# Substitutions in a minibinder against a putative restriction endonuclease

The target was a putative restriction endonuclease domain-containing protein from Synechococcales.

Target sequence: MHAPTGEMTPAPAAPQAPATGLEPLVLPPGLKLSPEQFALVCEANHEAVLELTATGQVIAMTPTGGETSRCNTRLLFRLQAWAERRGGWEVFDSSGGFRLSDGSVLSPDAAVLRMERWQALTPEQRRGFPPLCPDLVVELVSPSVAAGFCEGVEGPRGSEALRRRW

Starting binder: MPELDLIIISKGNNLEIFEFDPDDPDDKEEVIENLKAFIRENGSGPFRVYILTEDDILKLYVYRTEDGEYVFIDRDTGEEVARVKD

Structure prediction before any mutation:
Amino acid sequence: MHAPTGEMTPAPAAPQAPATGLEPLVLPPGLKLSPEQFALVCEANHEAVLELTATGQVIAMTPTGGETSRCNTRLLFRLQAWAERRGGWEVFDSSGGFRLSDGSVLSPDAAVLRMERWQALTPEQRRGFPPLCPDLVVELVSPSVAAGFCEGVEGPRGSEALRRRW
Amino acid sequence: MPELDLIIISKGNNLEIFEFDPDDPDDKEEVIENLKAFIRENGSGPFRVYILTEDDILKLYVYRTEDGEYVFIDRDTGEEVARVKD
Repeated sequence: MHAPTGEMTPAPAAPQAPATGLEPLVLPPGLKLSPEQFALVCEANHEAVLELTATGQVIAMTPTGGETSRCNTRLLFRLQAWAERRGGWEVFDSSGGFRLSDGSVLSPDAAVLRMERWQALTPEQRRGFPPLCPDLVVELVSPSVAAGFCEGVEGPRGSEALRRRW
Repeated sequence: MPELDLIIISKGNNLEIFEFDPDDPDDKEEVIENLKAFIRENGSGPFRVYILTEDDILKLYVYRTEDGEYVFIDRDTGEEVARVKD
């Protein structure tokens, strides 16, 4: 059974009312944001999982699968246990975004940061997206993300492109 | 109580975590054998390896050569830092 004929519809007559918390987030194609504008979008859309590319494009992320979620939880548990035993380290889960020097805002599956670097941030920076690259980043590969994802691809030497992501 | 290092090895969604005492040669040998087993079970490299020590987090690649050796490469410098036979 094929789609009905008449796919040529009139252009929309008027803008839609602003979305409530029950409607999906829709971003115009080609929208580009500064990191500050991105933070405002994230504040307005608490349930969306978003990243910002270095060129200012917003990428909406799908929920992770159950197996990946289970693995990430076990990873975070082991990292946190190590960090508490050694002292001097902070561990962050997949919800935390970091503002990188190239203007991107990315949220790795797990991140580890020296406590002195965390404590050197201002309170405002700690409440927002910390403007730093963590000391350790772990990304579990998700086949549901199609565009530009670089998890698991690194040469024998760090390249400028890889360093700019993490 | 001994303070243990943590090793994370991964390729894609395949991930394993090992603890070892860096001051115990037998424990270091055992963890290396565990890494070899993980690599053999999960195909060709490169695998990403993180060693979380008291003072630092080391970031390495590991791959298995055609001659059956395991080569550890520092990800930041690209230099070979260790090589282990099968």

All structures and binding effects below came from computational prediction, with nothing measured at the bench.

## Around the target's Trp82 and Arg86

G12D+L52Y+E54Y made predicted binding far weaker than in the starting design, the initial reference. The binder's strand residue Leu52 had packed against target Trp82 and Leu136, its backbone hydrogen-bonding to Trp82. In the binder's loops, Glu54 had rested on target Arg86 and Gly12 had grazed target Leu140. The variant had no reliable pose; the bulky tyrosines may have crowded the interface.

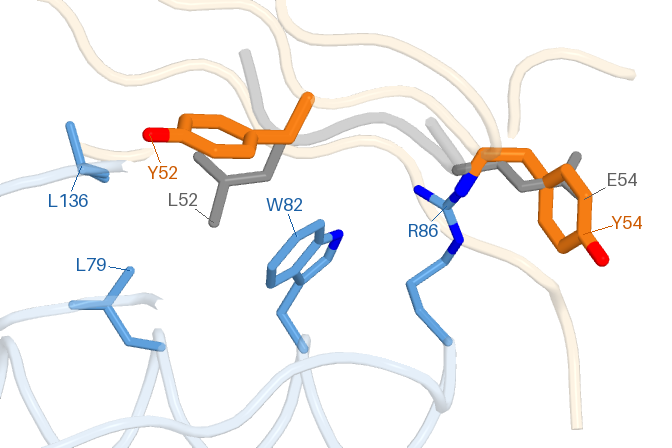
L52Y and E54Y near target Leu79, Trp82, Arg86 and Leu136, with old side chains gray, new ones orange and target residues blue. Dashes in these pictures mark polar contacts in a single prediction; the text goes by what most predictions agree on, which may be fewer bonds.

With E3R+E54V, predicted affinity decreased. Binder Glu3 had formed a salt bridge with target Arg86, whereas Arg3 offered only a backbone hydrogen bond. Val54 still packed there. Removing both acids beside an arginine plausibly cost electrostatic attraction.

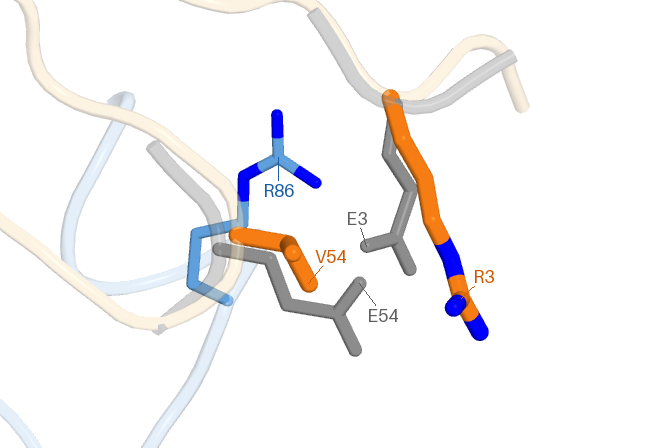
E54V and E3R beside target Arg86.

E3K+D56S left predicted binding about the same. Binder Lys3 packed on target Arg86 without the salt bridge, and loop position 56 remained peripheral. Other polar contacts were exchanged, including a new salt bridge from binder Glu16 to target Arg74. Evidently Glu3's charge pair was dispensable here.

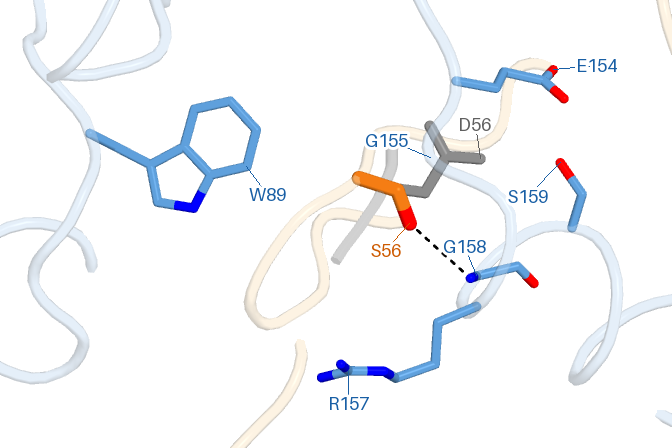
D56S with target Trp89, Glu154 and Gly155.

Predicted affinity was also essentially unchanged by E3D+E54D. The binder's shorter Asp3 only brushed target Arg85 and Arg86, while Asp54 kept the packing on Arg86. Binder Ile17 lost its backbone hydrogen bond to target Arg78. The reference stayed.

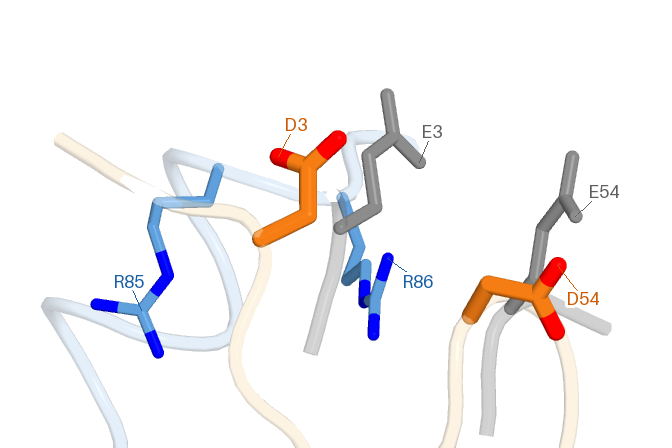
E54D and E3D near target Arg85 and Arg86.

## The binder's strands and the Leu136 patch

I8L+E19D+L52E sharply decreased predicted affinity, leaving no credible pose. Binder strand residues Ile8 and Glu19 had made only glancing contacts. The likeliest culprit was Glu52, which put a charge where leucine had met target Trp82 and Leu136.

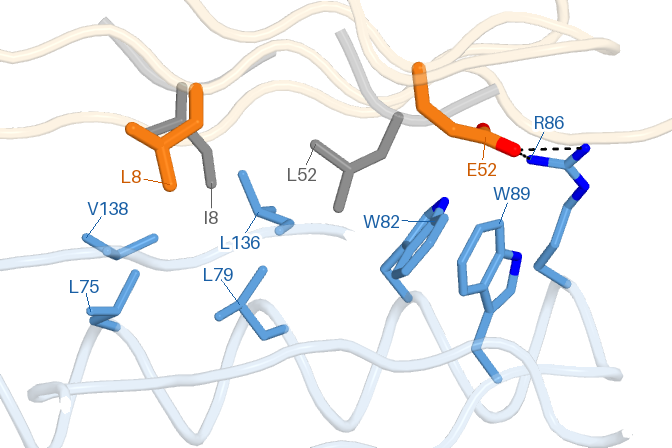
L52E and I8L among target Leu75, Leu79, Trp82 and Leu136.

Predicted binding was much weaker for L52V+E54W+D56V. The binder's smaller Val52 reached target Trp82 but lost Leu136 and the backbone hydrogen bond. Trp54 packed on target Arg86, Val56 found no steady partner, and the pose shifted. Valine may have been too short to span the patch.

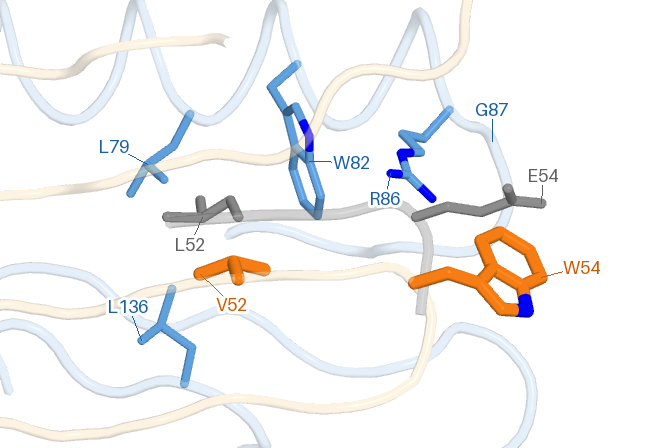
L52V and E54W with target Trp82, Arg86 and Leu136.

E19Y+K59R+I73E weakened predicted binding. Binder Tyr19 gained packing on target Arg78 and Trp82 and a hydrogen bond to Arg78's backbone. Arg59 kept lysine's bond to the backbone of target Asp135, and position 73 stayed off the interface. The pose shifted and binder Asp55 lost its bond to target Arg114, but the contacts did not clearly explain the decline.

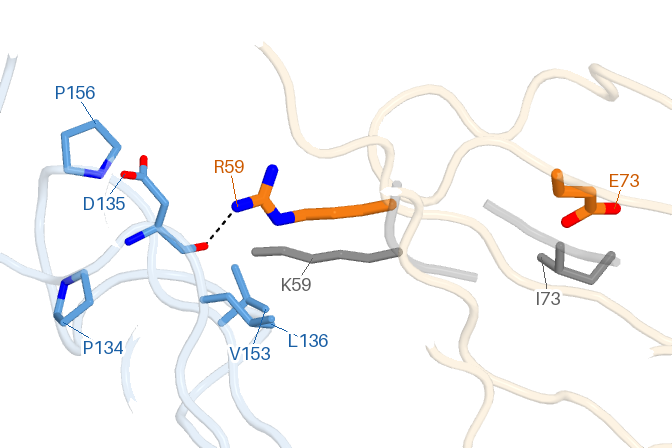
K59R and I73E near target Asp135 and Leu136.

For E19D+L52W+E54V, predicted affinity decreased. Binder Trp52 spread beyond target Trp82 and Leu136 onto Trp89, Val112 and Asp135, but lost the backbone hydrogen bond. Asp19 paired with target Arg85, and Val54 only skimmed Arg86. The binder docked differently, so the broader contact may have come at the expense of overall fit.

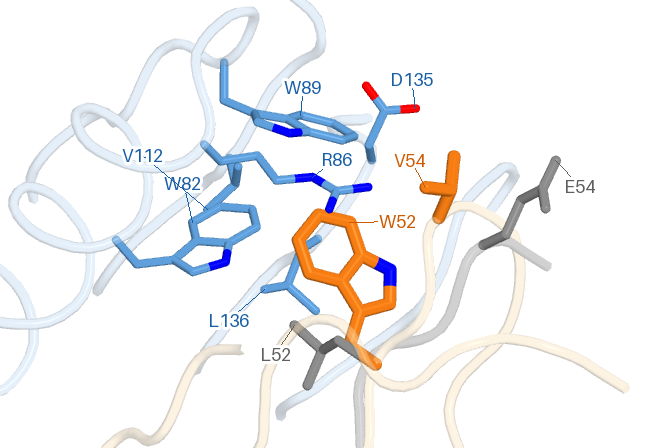
L52W and E54V with target Trp82, Arg86, Trp89 and Leu136.

L52F+G78Q gave weaker predicted binding. Binder Phe52 kept leucine's partners, target Trp82 and Leu136, without its backbone hydrogen bond. Binder loop position 78 had no steady target contact either way, which cast suspicion on the ring, although replacing glycine can also strain a loop.

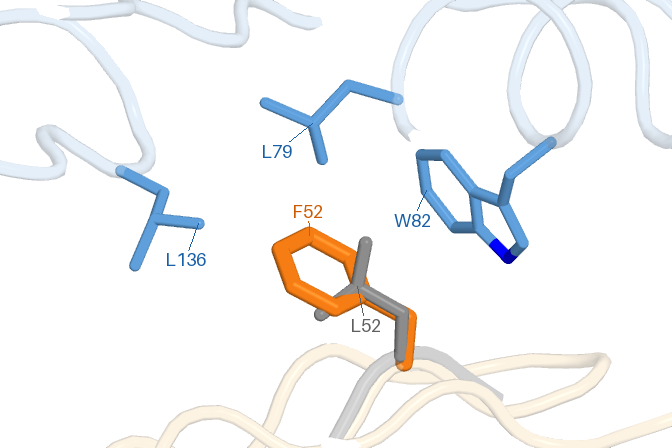
L52F against target Leu79, Trp82 and Leu136.

Predicted affinity fell steeply with D5E+R48A+L52R, and no dependable pose emerged. Binder Asp5 and Arg48 had formed salt bridges with target Arg86 and Glu151, respectively. Disturbing those pairs while placing arginine on the hydrophobic patch offered several possible causes.

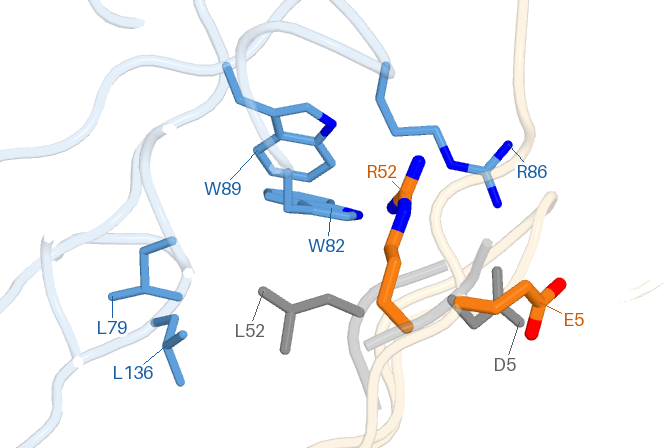
L52R and D5E near target Trp82, Arg86 and Leu136.

L52F+I57A had no appreciable effect on predicted binding. In a shifted pose, binder Phe52 added target Trp89 and Val112, formerly covered by binder Ile57, while Ala57 touched target Leu136. Shrinking that neighbor may have made room for the ring. The variant was not carried forward.

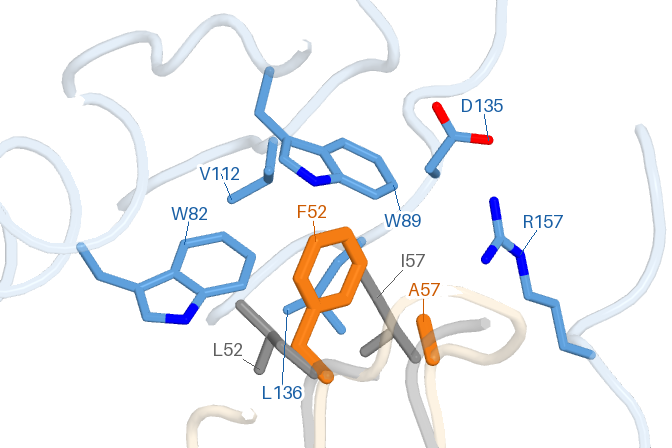
L52F and I57A with target Trp82, Trp89, Val112 and Leu136.

L6M+E19Y+L52F greatly weakened predicted binding. Binder Leu6 had packed on target Leu79 and Trp82; Met6 traded Leu79 for Arg78, and Phe52 took up Leu79. Tyr19 hydrogen-bonded to target Arg78, while binder Ile17 lost both its backbone bond there and its packing on target Leu75. The substitutions may have unsettled the strands against this helix.

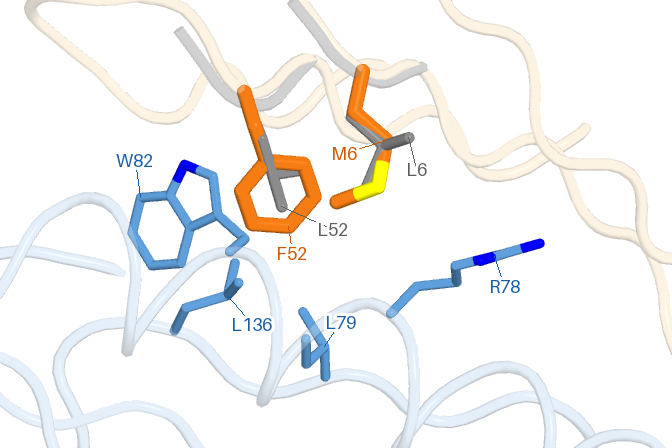
L52F and L6M beside target Arg78, Leu79, Trp82 and Leu136.

A large decrease in predicted affinity followed Y50L+T77W, with no trustworthy pose. Binder strand residue Tyr50 had packed on target Leu136, and loop residue Thr77 had just reached target Arg157. Either losing the ring or enlarging the loop residue could have been responsible.

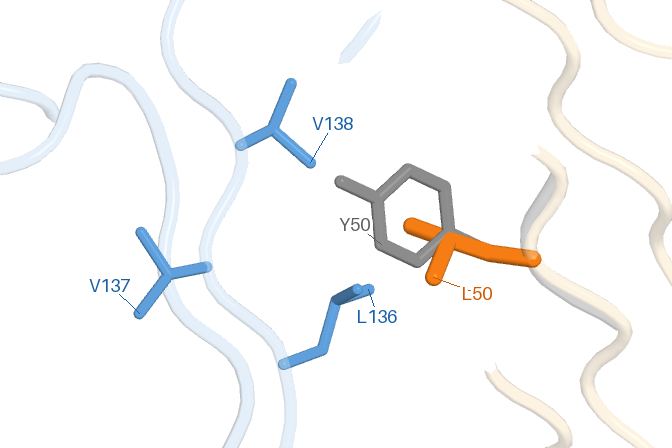
Y50L near target Leu136, Val137 and Val138.

## Toward the target's Leu140 and Trp166

S10V+L35M increased predicted affinity and became the reference. Binder strand residue Ser10 had lacked a steady contact, whereas Val10 packed on target Leu140. Binder Ile8 also settled onto target Leu75 and Leu79, and Leu4 gained a backbone hydrogen bond to Trp82. Helix position 35 had no steady target contact before or after. Better hydrophobic packing was a plausible cause, though neither substitution was tested alone.

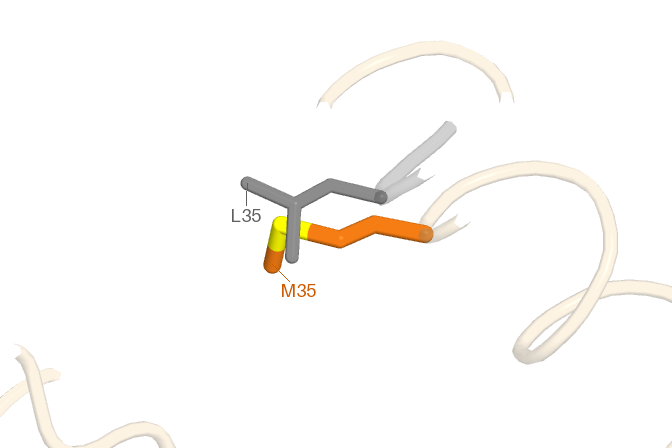
L35M, with no target residue close enough to be drawn.

On that background, E3V+N13V+L52Y made predicted binding far weaker, with no convincing pose. Binder loop residue Asn13 had packed on target Glu67 and Thr68 and hydrogen-bonded to Thr68, which a valine side chain cannot do. The variant also removed Glu3's salt bridge and again put tyrosine on the Trp82 patch, so the causes could not be separated.

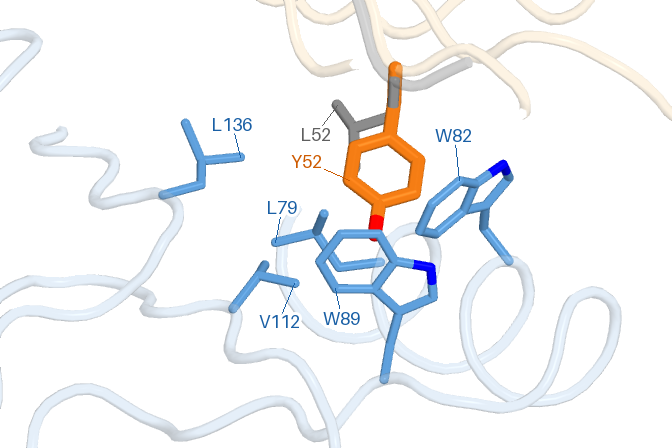
L52Y among target Trp82, Trp89, Val112 and Leu136.

Predicted binding grew stronger with I32K+Y50H, making it the next reference. Binder helix residue Ile32 had had no steady partner, but Lys32 packed on target Trp166 and hydrogen-bonded to its backbone. Lysine's long hydrocarbon stem and terminal amine suit that double role. His50 preserved tyrosine's packing on target Leu136 and Val138, and binder Gly12 gained a backbone-to-backbone bond with target Leu140. The pair shared the credit.

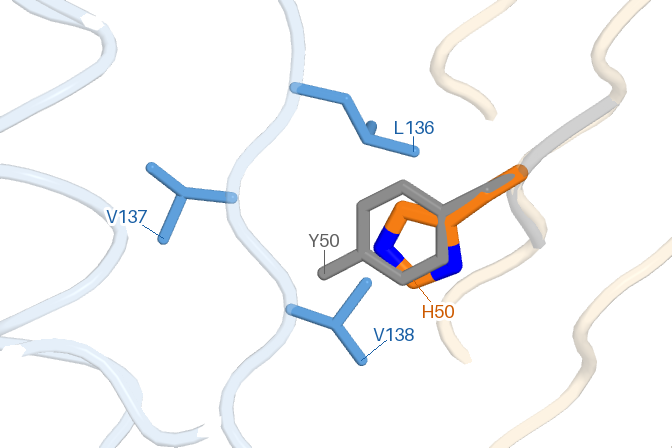
Y50H against target Leu136, Val137 and Val138.

L4K+T53D+K59N increased predicted affinity over that reference and was kept. Binder loop residue Thr53 had simply packed on target Arg165; Asp53 added a salt bridge to it, packing on Leu162 and a backbone hydrogen bond to Trp89. Lys4 bonded through its backbone to target Arg86 as well as Trp82, and binder Glu54 formed a salt bridge with Arg86. Asn59 largely gave up lysine's packing on target Leu136. The new charge pairs probably outweighed the lost packing.

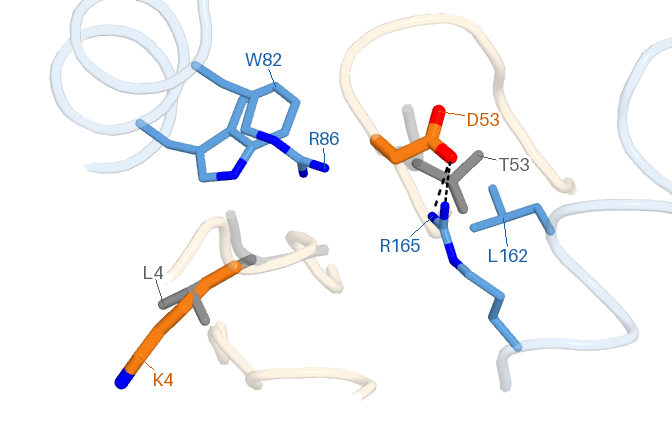
T53D and L4K with target Trp82, Arg86, Leu162 and Arg165.

## The interface as a whole

The best design carried L4K+S10V+I32K+L35M+Y50H+T53D+K59N. Its interface was modelled confidently, and its predicted binding was far stronger than at the start.

Final binder: MPEKDLIIIVKGNNLEIFEFDPDDPDDKEEVKENMKAFIRENGSGPFRVHILDEDDILNLYVYRTEDGEYVFIDRDTGEEVARVKD

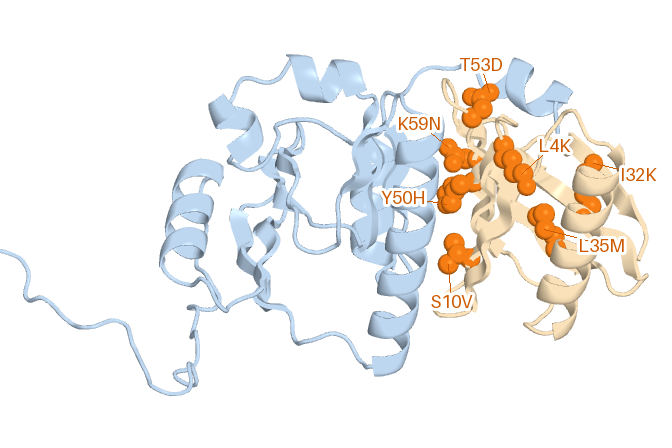
The final complex, with the target pale blue, the binder pale orange and side chains that differ from the start as orange spheres.

The predictions favored hydrophobic strand residues over target Leu75, Trp82 and Leu136, supplied by binder Leu6, Ile8, Leu15, Ile17, Leu52 and Ile57. Leucine was the safest choice at 52. Every variant with a charge or tyrosine there lost its pose, and phenylalanine broke even only alongside Ala57, although position 52 was never changed alone. At binder position 50, a tyrosine or histidine ring suited target Leu136.

Around that core, the models favored acids facing the target's arginines: binder Asp5, Asp53 and Glu54 near Arg86 and Arg165, with Glu16 and Glu19 opposite Arg74 and Arg85. Binder position 3 was more forgiving. Asn13 supplied a hydrogen bond to target Thr68, and the binder's helix covered target Trp166 with Val31, Lys32 and Met35. The main things to avoid were charge or crowding on the hydrophobic patch, and bulky additions that gained local contacts while displacing the binder.